# Side-chain requirements of a minibinder against THEM4

The starting design, a minibinder of 78 residues, lay against a strand and a neighbouring loop of the bacterial acyl-coenzyme A thioesterase THEM4. All structures and outcomes described here came from model predictions, and none from experiment.

Target sequence: MDTLNQLRSLHHGDCVVCGDSHEHGLKLQFRVTNPHEVSASFDCDEAFQGYANMLHGGVISGLLDGAMTNCLFAQGHVAVTGELRVKFRHPVATASRATIRAWIVENRPPYYLLNAELTQEGQLKAKAEGKFIERPAA

Starting design: NDPEEVVRIYREQYLSPDVVEEFGKIAILSADQKGDRLRLKIRVSPEDPDEAPSQKYVIAAKKVNGRWKIERVRNLRN

Predicted structure:
């Protein structure tokens, strides 16, 4: 089992975004696509709409944050979000597939700067910047 | 040499085994060493160029107790 999936299972097994066993969760599975980058596909089910036929902005934010968190898992880091900035460029249509990507911009432990993007039909719909802090050992 | 040693450390500590198999080509584009500090610009490329683009990074490292330690890796993607 790769590092990403080991840390996800250990720390986010019941996560609403990426947990495997969450009955009502989004069940996103991220994979490493480039050094320090992860990607996942998401079926934008109408169950997650805000306005009619539009994915809820909070769900979009959760997808982007989850992508950045999983990007850090892929690097062996368990970190918490310190700041999340989301820019909504265009509505995300329900009943369609979206691609979510996240990558590390700066790795300077215990601080990490990440970016994430959501695209649909090849168009950028939303993007985020995240500042993360390594979680101290409990 | 010191740049190659820092690249070896980067490979071991910043790339997972799966990433190393897919992105095994690392080229040093520049190296600037001042005493116990080393700044590298590298290109990391996939084994199959059709699968993904190459990426560029800057590594800042410092020699501590005779061993190189990476302090920061910054992505040059804008």
């Amino acid at each position: 089992m790769d590092t990403l999936n080991q840390l996800r299972s250990l720390h986010h097994g019941d996560c609403v975004v990426c947990g495997d066993s969450h009955e009502h969760g989004l069940k996103l599975q991220f994979r490493v696509t480039n050094p320090h980058e992860v990607s996942a596909s998401f079926d934008c089910d109408e169950a997650f709409q805000g306005y009619a036929n539009m994915l809820h902005g909070g769900v979009i934010s959760g997808l982007l944050d989850g992508a950045m968190t999983n990007c850090l898992f892929a690097q062996g880091h368990v970190a918490v979000t310190g700041e999340l900035r989301v820019k909504f460029r265009h509505p995300v249509a329900t009943a369609s597939r979206a691609t979510i990507r996240a990558w590390i911009v700066e790795n300077r432990p215990p601080y990490y700067l990440l970016n994430a993007e959501l695209t649909q039909e090849g168009q950028l719909k939303a993007k985020a910047e995240g500042k993360f802090i390594e979680r101290p050992a409990a | 040499n010191d740049p190659e040693e820092v690249v070896r450390i980067y490979r071991e500590q910043y790339l997972s085994p799966d990433v190393v198999e897919e992105f095994g080509k690392i080229a040093i584009l520049s190296a600037d060493q001042k005493g116990d500090r080393l700044r590298l610009k590298i290109r990391v490329s996939p084994e199959d160029p059709d699968e993904a683009p190459s990426q560029k990074y800057v590594i800042a490292a410092k020699k501590v107790n005779g061993r190189w330690k990476i302090e920061r890796v910054r992505n040059l993607r804008n």

The binder's fourth strand paired with the target through backbone hydrogen bonds, Val73 to target Asn107 and Asn75 to target Val105. Nearby, binder Leu15, Val19, Phe23 and Val44 gathered around target Pro35, while binder Tyr10 and Tyr57 met target His36. Each candidate was made from, and compared with, the best design so far, termed the baseline. Mutated residues always belong to the binder.

## 1. Val73Tyr

Val73 held target Asn107 through its backbone alone. With tyrosine, predicted affinity was essentially unchanged, and the baseline stood. The ring packed against target His36, Ile104 and Asn107 and hydrogen-bonded to His36 and Gln75, but binder Tyr14 and Arg72 lost packing, which may have offset the gain.

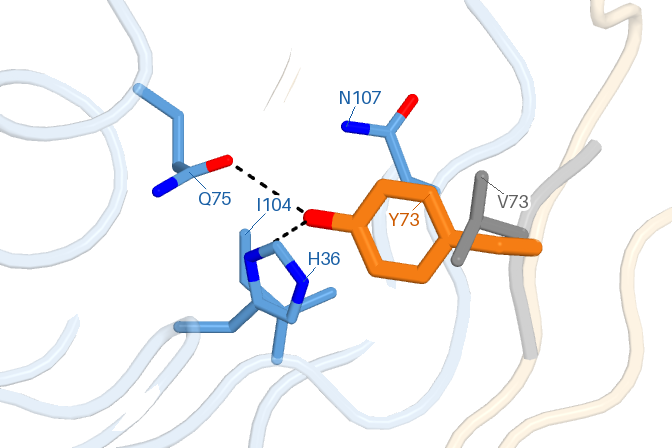
Val73Tyr beside target His36, Gln75, Ile104 and Asn107, with the old side chain gray, the new one orange and target residues blue. These views use one predicted model apiece and draw its polar contacts as dashes; the text counts only contacts that most of the models share.

## 2. Arg72Trp

Arg72 formed a salt bridge with target Glu106 but also lay against the like-charged Arg108. The mutation increased predicted affinity and entered the baseline. Tryptophan packed on Arg108, probably replacing repulsion with the favourable contact of an aromatic ring and a cation.

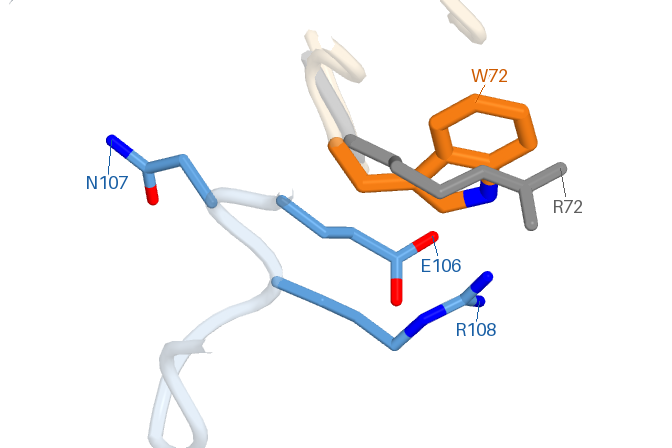
Arg72Trp with target Glu106, Asn107 and Arg108.

## 3. Tyr14Trp + Lys62Arg + Asn65Gly

Tyr14, in the first helix, grazed target His36, Gln75 and Asn107; Lys62 and Asn65 had no steady target contact. Predicted affinity decreased sharply, and the candidate was discarded. No reliable pose emerged, so contacts could not identify the cause.

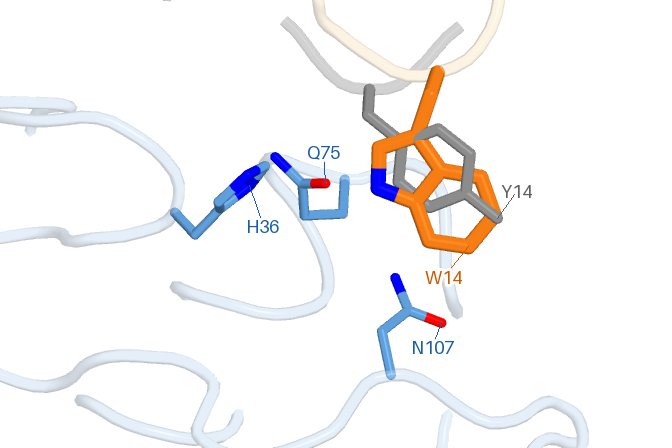
Tyr14Trp laid onto the earlier pose, with target His36, Gln75 and Asn107.

## 4. Tyr10Trp

Tyr10, also in the first helix, packed against target His36 and hydrogen-bonded to it. A large decrease in predicted affinity ruled the mutation out. Tryptophan kept the packing but lost the bond, suggesting that a well-placed hydroxyl mattered more than ring size.

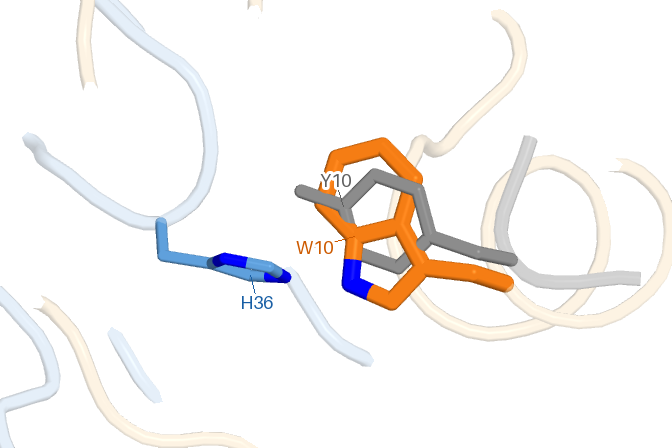
Tyr10Trp with target His36.

## 5. Tyr57Val + Arg74Val + Arg77Leu

Tyr57 bonded to the backbone of target Pro35 and packed on His36. Arg74 brushed target Val105 and Glu106, while Arg77 paired with target Glu37 and lay against Trp103, near Arg101. Predicted affinity decreased greatly, and the baseline was retained. Val74 packed on Glu106 and Leu77 on Trp103, but Val57 scarcely reached His36. The lost hydrogen bond and salt bridge could both have contributed.

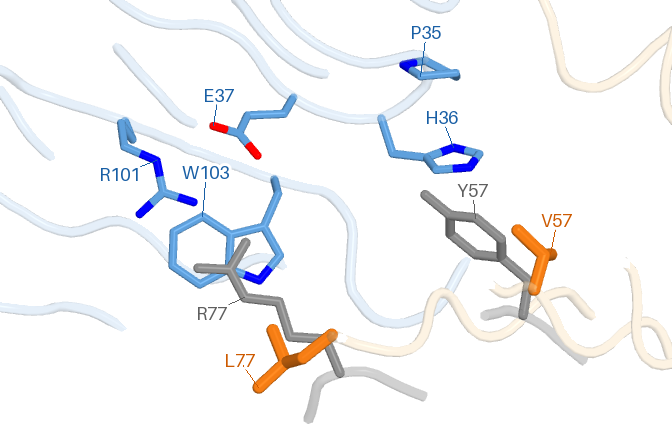
Arg77Leu and Tyr57Val with target Pro35, His36, Glu37, Arg101 and Trp103.

## 6. Val73Asn

Val73 supplied a backbone bond to target Asn107. Asparagine decreased predicted affinity and was not kept. The bond survived, so the cost may have reflected asparagine's weaker preference for strands than valine or tyrosine.

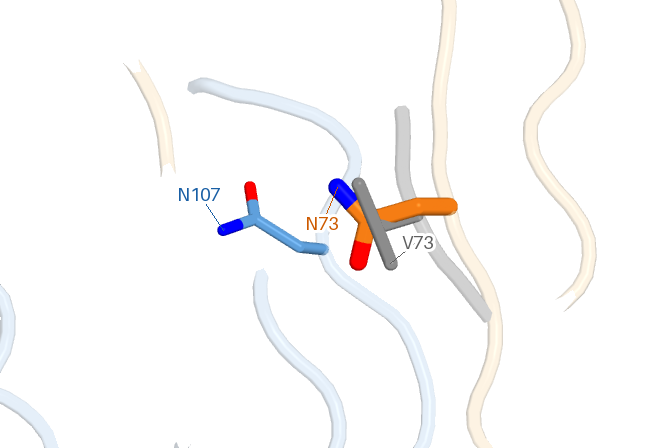
Val73Asn with target Asn107.

## 7. Asn75Gly

Asn75 both packed against target Val105 and paired with its backbone. Predicted affinity decreased, leaving the baseline in place. Glycine preserved the pairing but not the packing, and binder Tyr57 lost its bond to target Pro35. A bare, flexible backbone probably supported this strand less well.

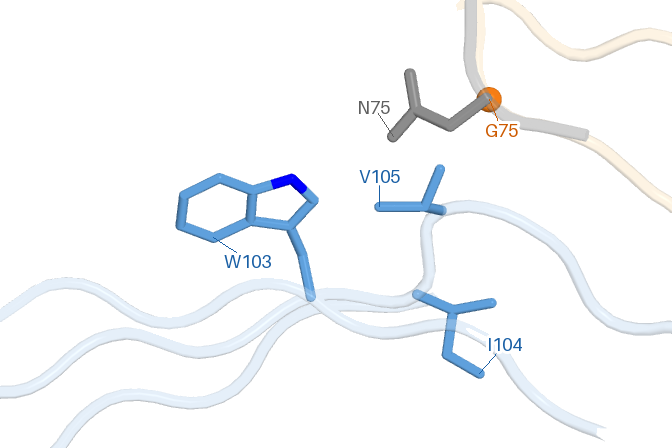
Asn75Gly with target Trp103, Ile104 and Val105.

## 8. Glu22Arg + Pro53Thr + Val58Leu

These positions, in the second helix, a loop and the third strand respectively, had no steady target contact. Together the mutations increased predicted affinity, and all were carried forward. Arg22 reached the backbone of target Val32 with a hydrogen bond, Thr53 grazed target Asn34, and Leu58 made no lasting contact. The new bond was a plausible contributor, though never tested alone.

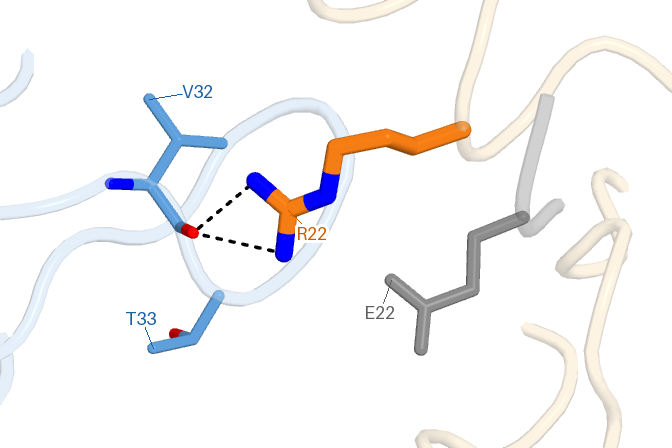
Glu22Arg with target Val32 and Thr33.

## 9. Glu71Thr + Arg74Pro + Asn75Gly

Along the pairing strand, Glu71 lightly touched target Asn107, Arg108 and Pro109, Arg74 formed a salt bridge with target Glu106, and Asn75 held target Val105. The decrease in predicted affinity was large, and none was retained. The complex could not be placed with confidence. Proline lacks a backbone NH and, beside a flexible glycine, may have disrupted the strand.

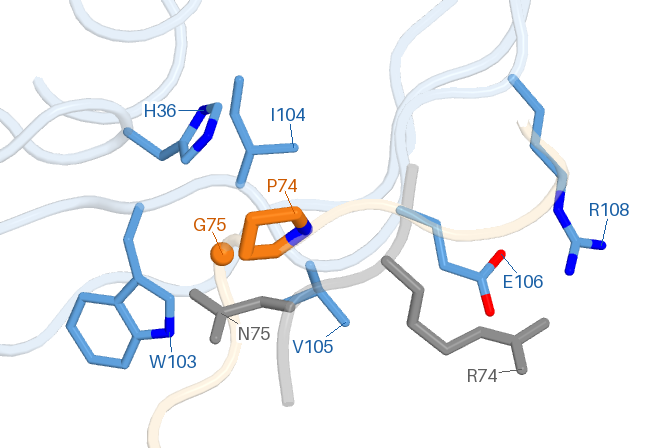
Asn75Gly and Arg74Pro with target His36, Trp103 to Glu106, and Arg108.

## 10. Glu21Val + Phe23Tyr + Asn75Val

Glu21 had no steady partner, the loop residue Phe23 rested on target Asn34 and Pro35, and Asn75 met target Val105. Predicted affinity decreased, so the set was dropped. Tyr23 added hydrogen bonds to target Thr33 and Asn34, Val75 kept the Val105 contacts, and Val21 engaged nothing. The contacts did not explain the loss.

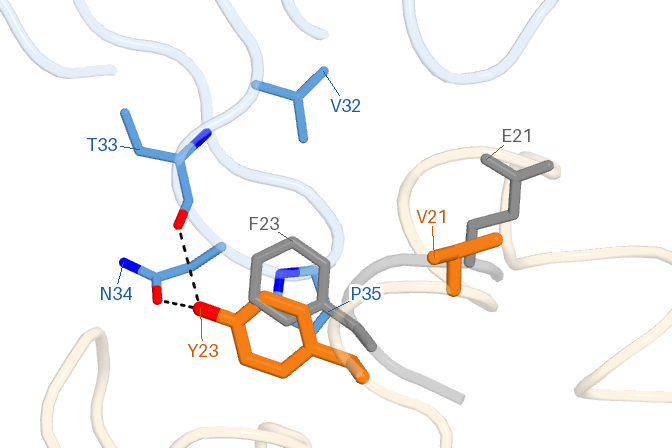
Phe23Tyr and Glu21Val with target Val32 to Pro35.

## 11. Tyr14Trp + Arg74His + Asn75Met

Tyr14 packed on target Asn107, Arg74 paired with target Glu106 close to Arg108, and Asn75 lay on target Val105. This candidate increased predicted affinity and became the baseline. Trp14 extended its packing to target Pro109, and Met75 to target Trp103. His74 rested on Glu106, giving up both the salt bridge and the like-charge encounter. Broader nonpolar contact probably helped, although the contributions were inseparable. Evidently Trp14, also present in candidate 3, could be accommodated.

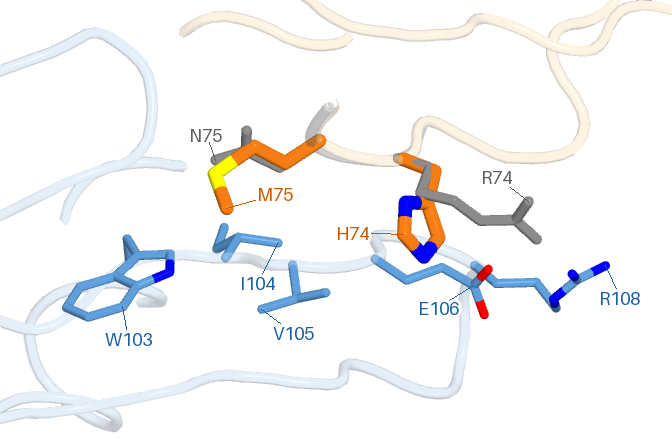
Asn75Met and Arg74His with target Trp103 to Glu106 and Arg108.

## 12. Arg22Met + Val44Ile + Tyr57Phe

Arg22 bonded to the backbone of target Val32, Val44 touched target Pro35, and Tyr57 packed on target His36. Predicted affinity decreased steeply, and the baseline remained. Without a dependable pose the cause was uncertain; possibilities included removal of two polar groups and crowding at Pro35.

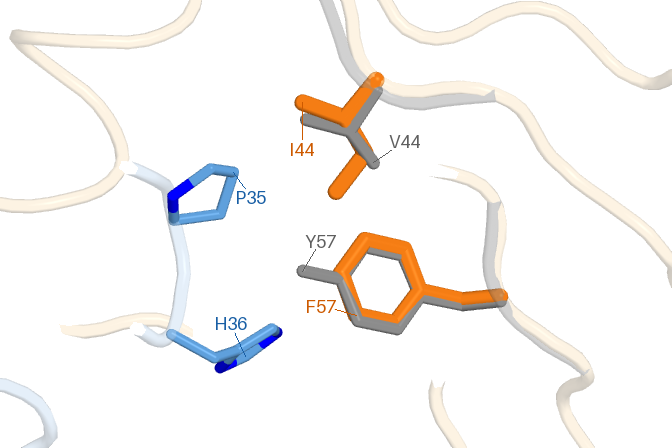
Tyr57Phe and Val44Ile laid onto the earlier pose, with target Pro35 and His36.

## 13. Trp72Arg

Trp72 lay against target Arg108. Restoring arginine decreased predicted affinity, so tryptophan stayed. The salt bridge to target Glu106 returned, but so did the like-charge contact with Arg108, supporting the interpretation of candidate 2.

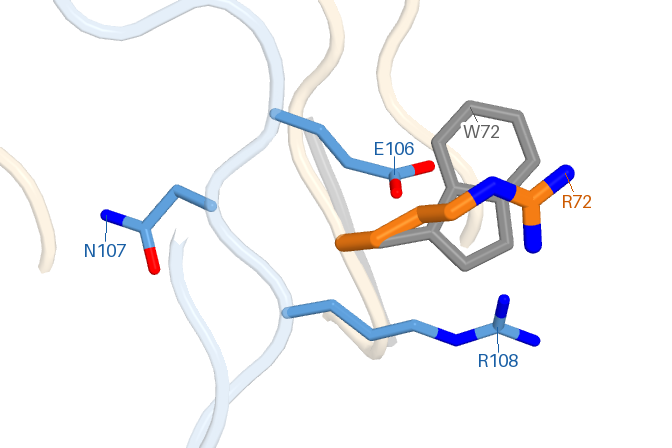
Trp72Arg with target Glu106, Asn107 and Arg108.

## 14. Val19Trp + Phe23Val + Val73Leu

Val19 touched target Val32 and Pro35, Phe23 covered target Thr33 to Pro35, and Val73 paired with target Asn107. Predicted affinity held about level, and the baseline was kept. Val23 lost contact, but Trp19 added target Asn34 to that position's packing, perhaps standing in for the missing ring. Leu73 maintained the backbone bond.

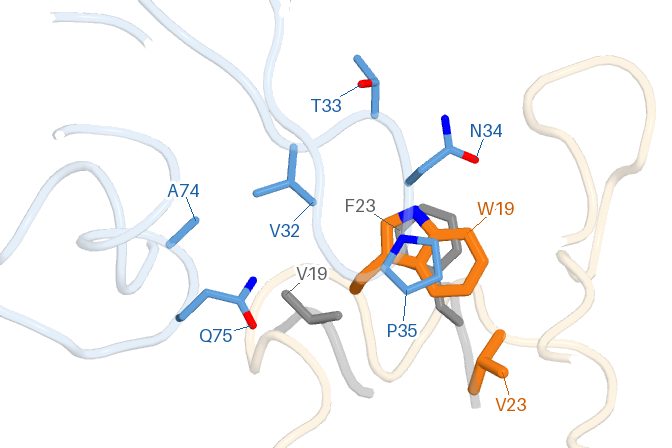
Val19Trp and Phe23Val with target Val32 to Pro35, Ala74 and Gln75.

## 15. Phe23Trp + Ala52Ile + His74Phe

Phe23 packed on target Thr33 to Pro35, Ala52 skimmed target Thr33 and Asn34, and His74 touched target Glu106. The combination decreased predicted affinity and was set aside. Trp23 gained target Val32 and Phe74 gained target Val105, whereas Ile52 had no steady contact. Binder Val19 lost Val32, hinting that the larger ring displaced existing packing.

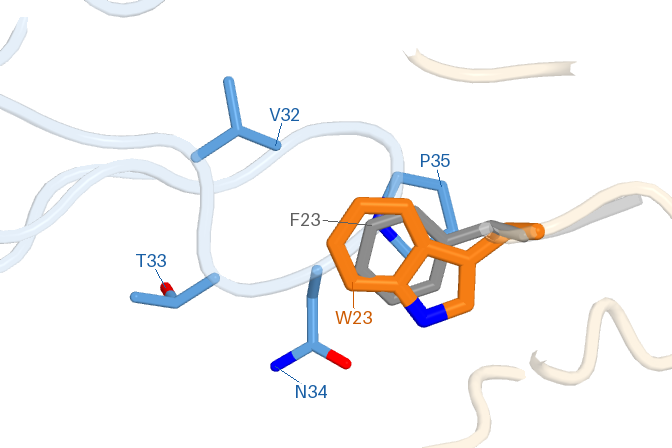
Phe23Trp with target Val32 to Pro35.

## 16. Trp14Phe + Trp72Tyr + His74Arg

Trp14 covered target Asn107 and Pro109, Trp72 target Arg108, and His74 target Glu106. No appreciable change in predicted affinity followed, and the baseline stood. Both smaller rings kept their partners, with Tyr72 also reaching Glu106, while Arg74 regained its salt bridge and its proximity to Arg108. Aromatic character seemed sufficient at positions 14 and 72.

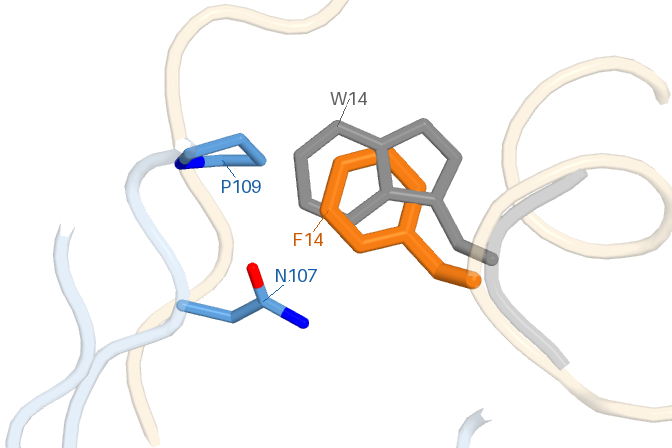
Trp14Phe with target Asn107 and Pro109.

## 17. Tyr10His + Phe23His + His74Val

Tyr10 hydrogen-bonded to target His36, Phe23 lay over target Thr33 to Pro35, and His74 met target Glu106. Predicted affinity decreased heavily, and the mutations were rejected. His10 hardly reached His36. His23 packed on target Val32 and Pro35 and bonded to the Val32 backbone, while binder Arg22 lost its bond there; Val74 still touched Glu106. As in candidate 4, losing the Tyr10 bond was a likely factor.

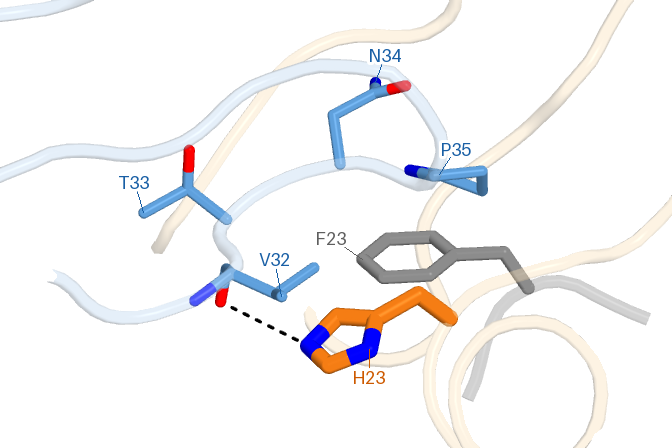
Phe23His with target Val32 to Pro35.

## 18. Tyr10Gln + Leu15Val + Val73Ala

Tyr10 bonded to target His36, Leu15 grazed target Pro35, His36 and Gln75, and Val73 paired with target Asn107. A large decrease in predicted affinity left the baseline unchanged. Ala73 retained the pairing, but Gln10 had no steady contact, and both Val15 and binder Val19 lost touch with Pro35. A weakened hold on this target loop was the probable cause.

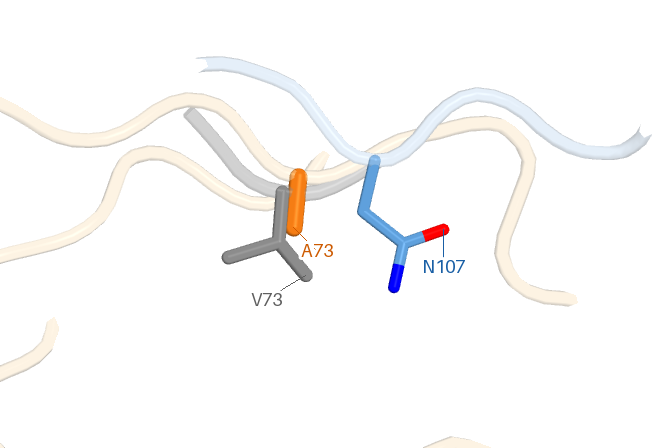
Val73Ala with target Asn107.

## The final design and the target's preferences

Candidate 11 was the best overall, with a confidently modelled interface and a large increase in predicted affinity over the start. It carried Tyr14Trp + Glu22Arg + Pro53Thr + Val58Leu + Arg72Trp + Arg74His + Asn75Met.

Final design: NDPEEVVRIYREQWLSPDVVERFGKIAILSADQKGDRLRLKIRVSPEDPDEATSQKYLIAAKKVNGRWKIEWVHMLRN

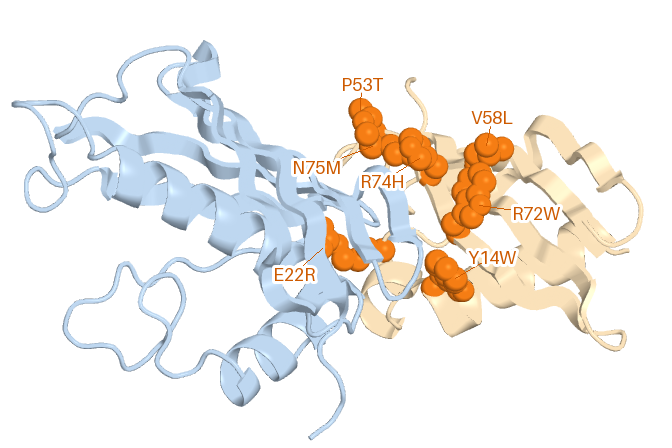
The final complex, with the target pale blue, the binder pale orange and side chains differing from the start as orange spheres.

Along the target strand, the predictions favoured backbone pairing from binder positions 73 and 75 to Asn107 and Val105. Position 73 suited valine, tyrosine or, in combination, leucine, and position 72 an aromatic ring against target Arg108. The best design also placed methionine at 75 against target Trp103 and Val105, and an aromatic ring at 14 against target Asn107 and Pro109, though neither was tested alone.

At the target loop, the predictions favoured binder Tyr10 bonded to His36 and nonpolar cover of Pro35 from positions 19, 23 and 44. With less certainty, they also supported Tyr57 against target His36 and Arg22 reaching the backbone of target Val32. They disfavoured replacing Tyr10, arginine at 72 despite its salt bridge, asparagine at 73, glycine at 75 and probably proline within the pairing strand.